# Fitting an antibody to a secreted protein from Halobacteria

A surface that mixes oily side chains with charges poses a chemical problem: a binder must cover the oily parts without stranding polar groups away from water. Our target, a secreted protein from Halobacteria (possibly just one domain of it), offers such a surface to an antibody Fv. All structures and outcomes here are computed by prediction, and none comes from an assay.

Target sequence: MKRRNVLRVIGSTVAASLAGCTDASNSNAQSGSGVNIKTTKSVLEKYQSSQKALDDGYQNLDVCIDKLGKPFVNPEFTELSYDQPQVLFYQKTTSGELELAGAEWFVPAESTDEPPELFGEEDRMTLKGPMEGHYPDQPRHYGLHGWLFSENPNGQFAKFNPNITC

Starting Fv: VH: QVQLVQSGAEVKKPGASVKVSCKASGYTYSIPVIHWVRQAPGQGLEWMGEIVLFFYASNYNEKFNTRVTMTRDTSTSTVYMELSSLRSEDTAVYYCVLRLLLTEDTEVMYWGQGTTVTVSS VL: DIQLTQSPSFLSASVGDRVTITCSASTSINSLEWYQQKPGKAPKLLIYTTSNLQSGVPSRFSGSGSGTEFTLTISSLQPEDFATYYCHQRDYGTRTFGQGTKLEIK

This is the structural model for those sequences.
Amino acid sequence: MKRRNVLRVIGSTVAASLAGCTDASNSNAQSGSGVNIKTTKSVLEKYQSSQKALDDGYQNLDVCIDKLGKPFVNPEFTELSYDQPQVLFYQKTTSGELELAGAEWFVPAESTDEPPELFGEEDRMTLKGPMEGHYPDQPRHYGLHGWLFSENPNGQFAKFNPNITC
Amino acid sequence: QVQLVQSGAEVKKPGASVKVSCKASGYTYSIPVIHWVRQAPGQGLEWMGEIVLFFYASNYNEKFNTRVTMTRDTSTSTVYMELSSLRSEDTAVYYCVLRLLLTEDTEVMYWGQGTTVTVSS
Amino acid sequence: DIQLTQSPSFLSASVGDRVTITCSASTSINSLEWYQQKPGKAPKLLIYTTSNLQSGVPSRFSGSGSGTEFTLTISSLQPEDFATYYCHQRDYGTRTFGQGTKLEIK
């Protein structure tokens, strides 16, 4: 069986986009996850292997964004879930290997009247938003960056990690 | 069947600007990134930059970074490349490109049909 | 920026010949791509990550190399293979292409 064929098949009707058109209530249903950061990090440890991310439907955009790294995006993840970040951020080593640095969760702002939350009561993080920008039709979504696998002098949940270089 | 359809040929004078469009259709998901590549007559390929639509970010080849701007219209799935202060050496065919790496064994690669820009006095 | 230099710049060969095109990088890189371009057409990806055949590309095409030296080989040249070939790197800094190798029928 091809390791990746399931993730390429369909998506035209279920595809999520940056500007998603999903029901406004979807993100609220996911925002109350009780799973803390420690457990979330443990569950996402499998993505130290970028091949595992590809096998699970993440797509390598083949770009590097300063202070974010190399994003792998999964357009099938349309709901907020601690174990299904929409983006994984990788850093390329000098040998050319990819090391997992962080993740991003996001949901459409149209899907909620208030910013959703992750990581349970002790580690609670409110998603930030709507997404920053200066374009007239800026997508309205809430997001959270988590630098769970790298040091970030700006903080674990800052948008940018200056230690990530392209 | 993904298609990248570009705007038509343009004739410009030195010092002017040109804005080339690229409209994507048929891709299952929102387009996450578009590259721009040009080719002068009888010459090789030259990467100009990329617009990363998913993150509202652009990376430009430093050769062009003061003259090139890439923008988007999310409502129409259209990306634009604008090149200012045109010179005769900017005469080329300009391509938009969608490239994704799905696996080591599988890649997505689509090219627009190309837009000829001629810069002459 | 990493410069890619192809050799030869021009090659004349007959149907059935084995053809080898080289690409030298100005510094060590991890992987290289090869494109084929026919007149009036957009380039077509042949080889990615040094040696992986793109879907739909005939098995007579192969790629190899590491460090600063990479090759594209066509084991038995066919009439449809007459084109210009470009190497390309996307691993470091600004993405760059070689100057091209034009392959003509003898």

H: and L: mark the binder's heavy and light chains, each numbered sequentially, and unprefixed residues belong to the target. Each mutant is built from and compared with the reference, the best design so far.

## H:Tyr29Glu + H:Phe54Thr + L:Arg90Asn

Problem: True or false: these substitutions weaken predicted binding.

Solution: True, and greatly, so the reference stays. In the reference, H:Tyr29 in CDR-H1 lies against Pro75 and hydrogen-bonds to Glu76. H:Phe54 in CDR-H2 covers Val73, Val87 and Phe106, while L:Arg90 in CDR-L3 forms a salt bridge with Asp62. The mutant cannot be placed reliably, perhaps because it gives up two rings and a charge pair at once.

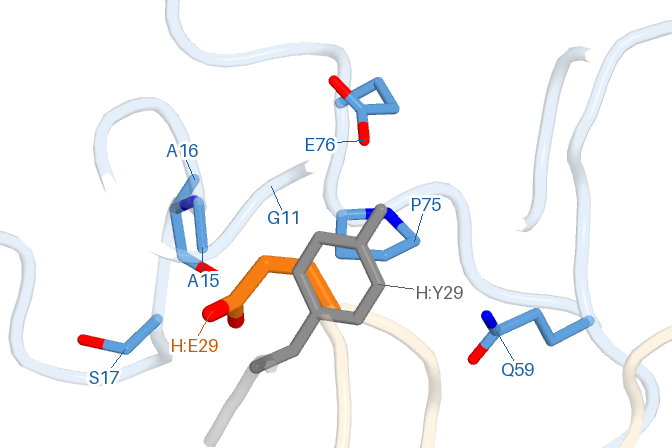
H:Tyr29Glu is overlaid on the reference pose near Gln59, Pro75 and Glu76, with the old side chain gray, the new one orange and target residues blue. Dashes in these pictures mark polar contacts in a single prediction; some don't hold up in repeat predictions, and the text doesn't count them.

## H:Ser30Lys + H:Tyr56Asp + H:Ser58Ile + H:Leu101His

Problem: Would you say this mutant is predicted to attach better than before?

Solution: Yes, it attaches better in the model and becomes the reference, carrying all four substitutions forward. In CDR-H3, H:Leu101 touched Asn60 and Asp62, with a backbone hydrogen bond to Asn60. Histidine, whose ring has polar nitrogens, bonds to the backbones of both Asn60 and Leu61. H:Asp56 rests against His134, where tyrosine only grazed Glu132. H:Lys30 brushes Tyr135, and position 58 still makes no lasting contact.

The binder also shifts: H:Ile31 reaches Leu61 and Val73, H:Val33 reaches Val63, and H:Tyr29 leaves Pro75 and Glu76. No single substitution can take the credit.

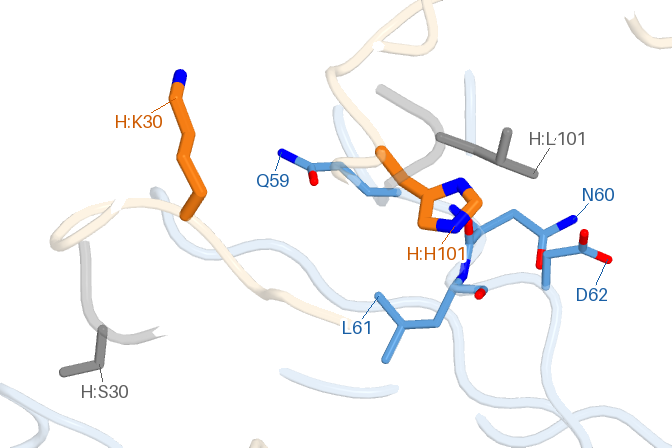
H:Leu101His and H:Ser30Lys are shown with Gln59, Asn60, Leu61 and Asp62, the earlier binder overlaid on the mutant's pose.

## H:Leu53Lys + H:Leu102Asp + H:Thr103Phe + L:Asp91Ser

Problem: Could these substitutions boost predicted affinity?

Solution: No, they likely reduce it sharply, and the reference stays. H:Lys53 keeps leucine's contact with Tyr135. In CDR-H3, H:Asp102 gains a backbone hydrogen bond to Gln59, and H:Phe103 touches Pro75 and Glu76 where threonine touched Gln59. However, L:Ser91 loses aspartate's backbone bond to Lys92, and the shifted pose takes framework residue H:Thr74 off Tyr135 and Pro136. The new contacts apparently do not repay these losses.

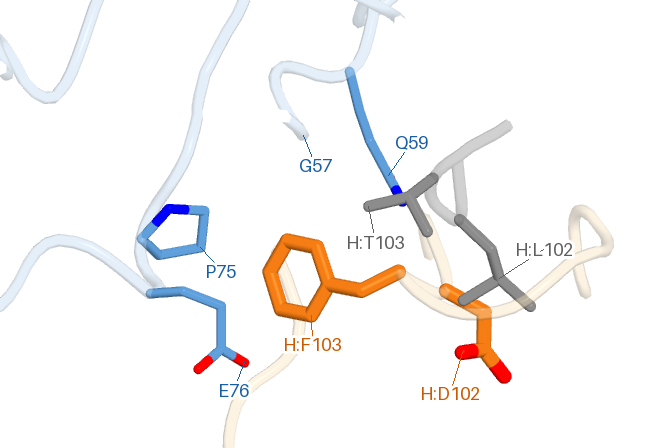
H:Thr103Phe and H:Leu102Asp are shown with Gly57, Gln59, Pro75 and Glu76.

## H:Thr28Leu + H:Ala57Leu + L:Asp91Lys

Problem: Rate this combination as positive, negative or null for predicted affinity.

Solution: Strongly negative, most likely, so it is discarded. H:Leu57 adds Leu7 to alanine's contact with Ile65, but H:Leu28 loses threonine's contact with Asp137. L:Lys91 lets go of Lys92, which like charges may explain. As the pose moves, CDR-H2 loses three links: H:Val52 to Ile65, H:Phe55 to Val73, and H:Asn59 to the Cys64 backbone.

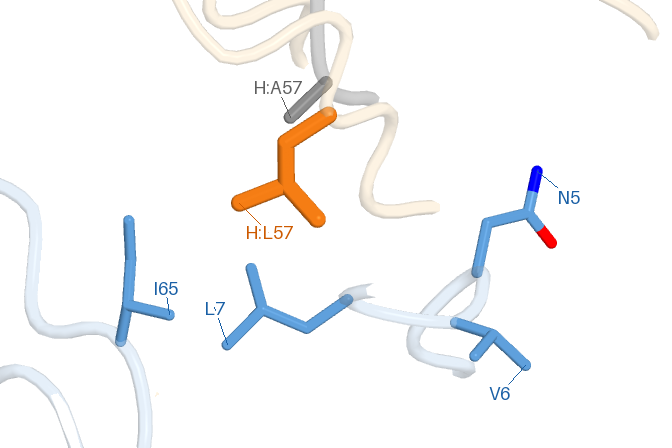
H:Ala57Leu is shown with Asn5, Val6, Leu7 and Ile65, the reference overlaid on the mutant's pose.

## H:Glu50Leu + H:Phe54Tyr + L:Asp91Phe

Problem: Sort this mutant by prediction: stronger binder, weaker binder or no change.

Solution: A much weaker binder in the model, so the reference holds. H:Glu50 only skims Val63, whereas H:Phe54 sits among Val73, Val87, Phe106 and Tyr135. A tyrosine hydroxyl may suit that oily setting poorly, and L:Phe91 removes an acid near Lys92. Without a trustworthy pose, these remain guesses.

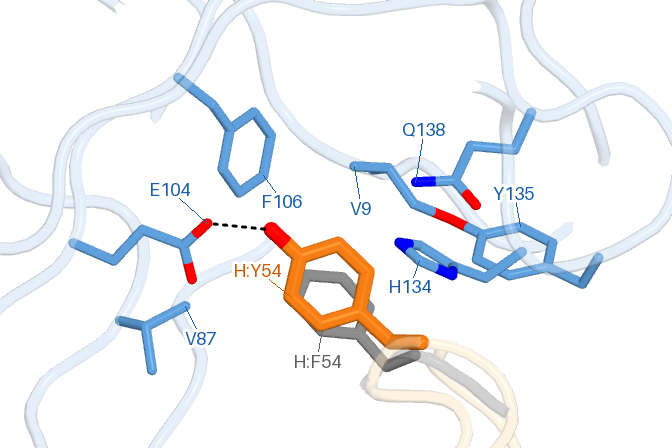
H:Phe54Tyr is shown with Val87, Glu104, Phe106 and Tyr135.

## H:Leu53Met + H:Phe54Val + H:Phe55Tyr

Problem: True or false: these CDR-H2 substitutions make a weaker predicted binder.

Solution: True, far weaker, and none is kept. H:Met53 still touches Tyr135, but the short H:Val54 loses Val73, Val87 and Phe106. H:Phe55 spanned Leu61, Ile65, Leu68, Pro71, Val73, Val87 and Phe89. Tyrosine there gains a hydrogen bond to Glu104 but gives up Leu61, Val73 and Val87. One polar bond seems poor compensation for so much hydrophobic packing.

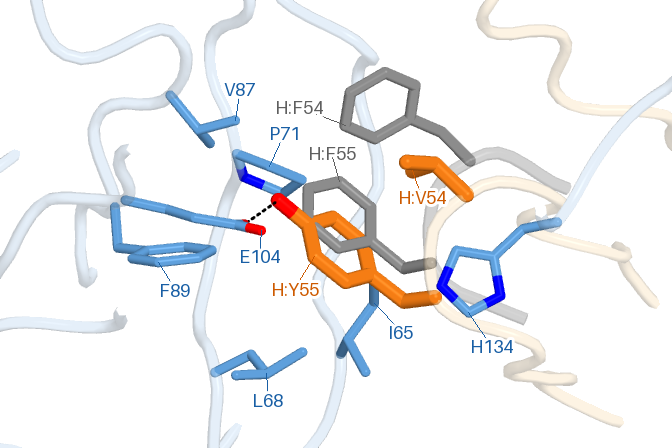
H:Phe55Tyr and H:Phe54Val are shown with Ile65, Leu68, Pro71, Val87, Phe89 and Glu104.

## H:Val52Ala + H:Thr103Val + L:Arg90Tyr

Problem: Is this mutant expected to attach better than the reference?

Solution: No, it is expected to attach less well, and is set aside. H:Ala52 keeps Ile65 but loses Val63, and H:Val103 leaves Gln59. Neutral L:Tyr90 merely grazes Asp62, where arginine made a salt bridge. The pose shifts, giving H:Asn59 a bond to the Asp66 backbone but drawing H:Phe54 away from Val73 and Val87. Both charge pairing and packing may contribute to the decline.

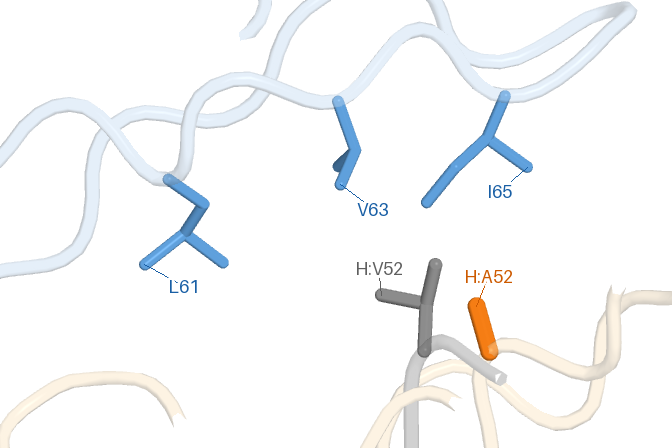
H:Val52Ala is shown with Leu61, Val63 and Ile65.

## H:Leu53Tyr + H:Phe54Glu + H:Thr103Val + L:Asp91Arg

Problem: Could this set raise modelled affinity?

Solution: No, it likely lowers it greatly, and the reference stays. No dependable pose emerges, so the former contacts of H:Leu53 with Tyr135 and H:Thr103 with Gln59 cannot be followed. Plausibly, H:Glu54 brings a charge into an oily patch, which is costly to dehydrate, while L:Arg91 faces the like charge of Lys92.

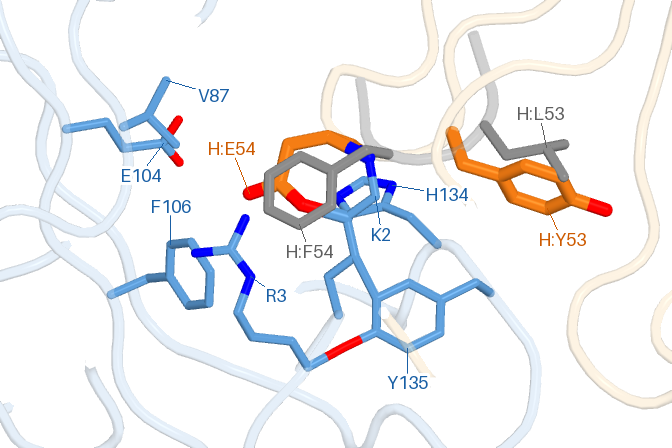
H:Phe54Glu and H:Leu53Tyr are shown with Val87, Glu104, Phe106, His134 and Tyr135.

## H:Leu53His + H:Phe54Ile + H:Asn59Lys

Problem: Is this combination positive, negative or null for computed affinity?

Solution: Negative, most likely, so it is not kept. H:His53 only brushes Tyr135, which leucine pressed against. H:Ile54 retains Val73 and Tyr135 but misses Val87 and Phe106, suggesting that an oily side chain also needs the ring's reach. H:Lys59 loses asparagine's bond to the Cys64 backbone. The shifted pose adds a salt bridge between L:Asp91 and Lys92, apparently too little to compensate.

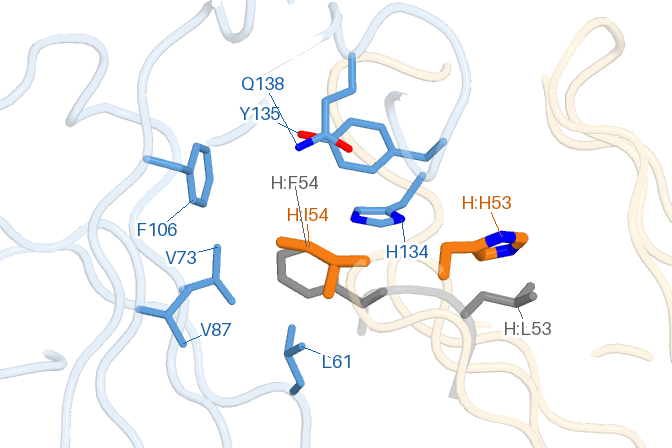
H:Phe54Ile and H:Leu53His are shown with Val73, Val87, Phe106, His134 and Tyr135.

## H:Phe54Tyr + H:Phe55Arg + L:Arg95Asn

Problem: Which predicted bin fits: stronger binder, weaker binder or no change?

Solution: Weaker binder, by a wide predicted margin, leaving the reference in place. Both phenylalanines on the hydrophobic patch are replaced, as is L:Arg95, which bonded to the Asp62 backbone. Arginine's charge seems ill suited to Ile65, Leu68 and Phe89, but the mutant's placement is too uncertain to check.

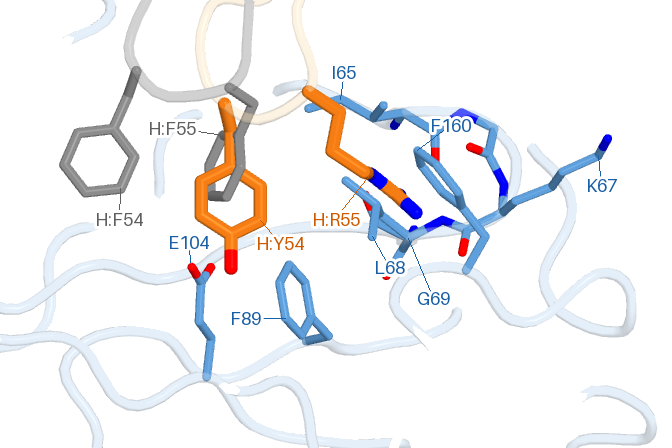
H:Phe54Tyr and H:Phe55Arg are overlaid on the reference pose near Ile65, Leu68, Phe89 and Glu104.

## H:Phe54Val + H:Phe55Ile + L:Arg90Trp + L:Tyr92Asn

Problem: True or false: this mutant is a weaker binder in the model.

Solution: True, its predicted binding falls steeply, and it is dropped. In a shifted pose, H:Val54 touches only Val73 and Tyr135, and H:Ile55 only Pro71 and Val87. These smaller side chains seem unable to cover the patch. L:Trp90 lies against Asp62 without arginine's salt bridge, and L:Asn92 just skims Lys92, which tyrosine leaned on.

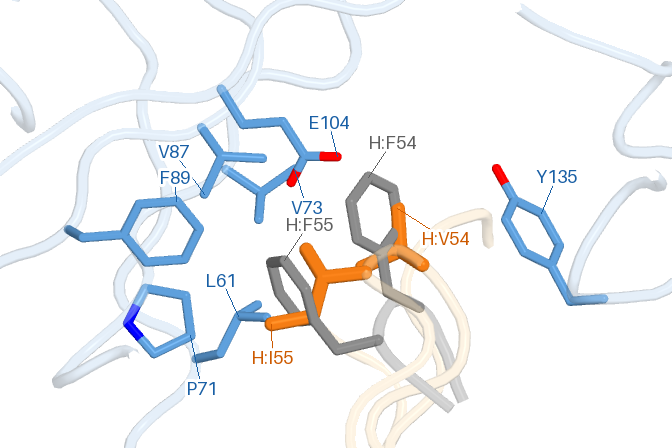
H:Phe55Ile and H:Phe54Val are shown with Pro71, Val73, Val87, Phe89 and Tyr135.

## H:Phe55Ser + L:Arg90Leu + L:Asp91Asn

Problem: Would you expect the model to show better attachment after these substitutions?

Solution: No, predicted attachment is far poorer, and the reference stays. Small, polar serine replaces the ring spanning the hydrophobic patch, while CDR-L3 loses the charges beside Asp62 and Lys92. The prediction settles on no credible pose, and any of these losses could contribute.

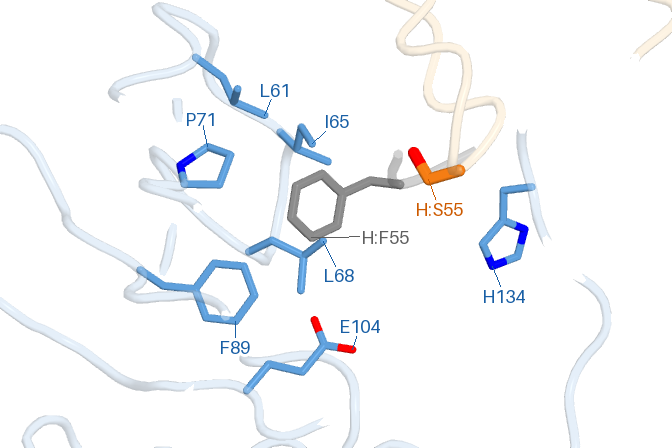
H:Phe55Ser is overlaid on the reference pose near Leu61, Ile65, Leu68, Pro71 and Phe89.

## H:Val33Phe + L:Tyr92Gly + L:Arg95His

Problem: Could these substitutions boost predicted affinity?

Solution: Yes, they likely do, and this mutant becomes the reference. In CDR-H1, H:Phe33 covers both Leu61 and Val63, where valine reached only Val63. L:Gly92 gives up Lys92 and grazes Cys166, and L:His95 loses the bond to Asp62.

The binder resettles, losing contacts with Val73 but gaining backbone hydrogen bonds from H:Phe54 to Gln138 and from H:Phe55 and H:Asp56 to Lys159. The larger ring may improve the fit, or the smaller light-chain residues may permit the move; their effects cannot be separated.

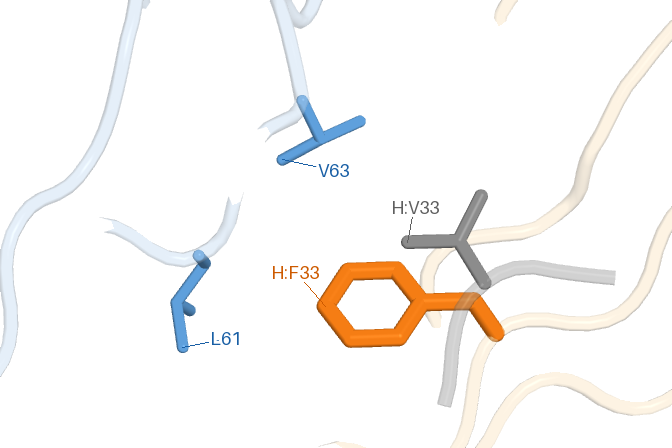
H:Val33Phe is shown with Leu61 and Val63.

## H:Tyr29Phe + H:Phe33Tyr + H:Val52Leu + H:Asp56Asn

Problem: Rate these substitutions as positive, negative or null for predicted affinity.

Solution: Strongly negative, most likely, so the reference stands. H:Phe29 loses tyrosine's contact with Arg8 and its backbone bond to Asp137. H:Tyr33 keeps Val63 but loses Leu61, while H:Leu52 adds Val63 to Ile65. H:Asn56 still touches His134, but the backbone bonds to Lys159 and Gln138 disappear. Even conservative changes may unsettle these loops, though the contacts do not reveal which matters most.

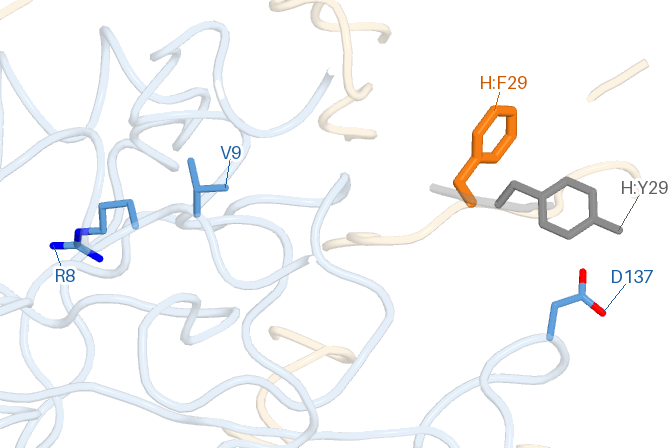
H:Tyr29Phe is shown with Arg8, Val9 and Asp137.

## What this target wants

The best design carries H:Ser30Lys + H:Val33Phe + H:Tyr56Asp + H:Ser58Ile + H:Leu101His + L:Tyr92Gly + L:Arg95His. Its modelled interface is confident, and its predicted binding is far better than the start's.

Final Fv: VH: QVQLVQSGAEVKKPGASVKVSCKASGYTYKIPFIHWVRQAPGQGLEWMGEIVLFFDAINYNEKFNTRVTMTRDTSTSTVYMELSSLRSEDTAVYYCVLRLHLTEDTEVMYWGQGTTVTVSS VL: DIQLTQSPSFLSASVGDRVTITCSASTSINSLEWYQQKPGKAPKLLIYTTSNLQSGVPSRFSGSGSGTEFTLTISSLQPEDFATYYCHQRDGGTHTFGQGTKLEIK

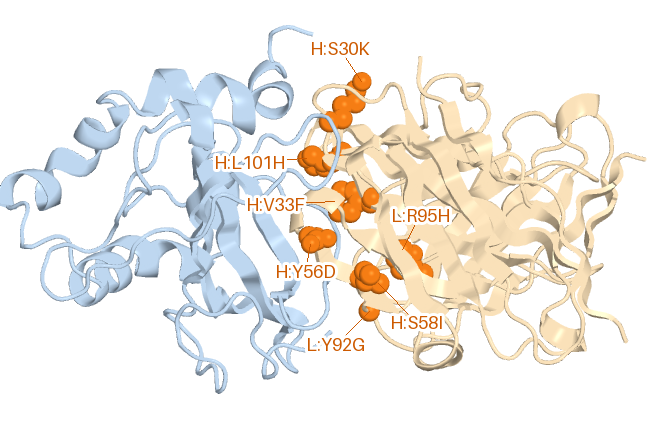
The whole final complex is shown with the target pale blue, the binder pale orange and side chains that differ from the start as orange spheres.

The predictions favor a hydrophobic core built on phenylalanines. H:Phe55 spans Leu61, Ile65, Leu68, Pro71, Val87 and Phe89, H:Phe54 meets Phe106 and Tyr135, and H:Phe33 covers Leu61 and Val63. H:Leu53 and H:Thr74 add packing on Tyr135.

Around this core, they favor matched polar partners: L:Arg90 for Asp62, L:Asp91 for Lys92, H:Asn59 for the Cys64 and Asp66 backbones, and H:His101 for Gln59. H:Tyr29 and H:Asp56 contribute backbone bonds to Asp137 and Lys159.

They argue against smaller, charged or hydroxyl-bearing replacements at H:Phe54 and H:Phe55, and against removing the charge of L:Arg90 or L:Asp91. Every mutant altering any of these four fares worse, although always with several substitutions at once, so each position's share remains an inference.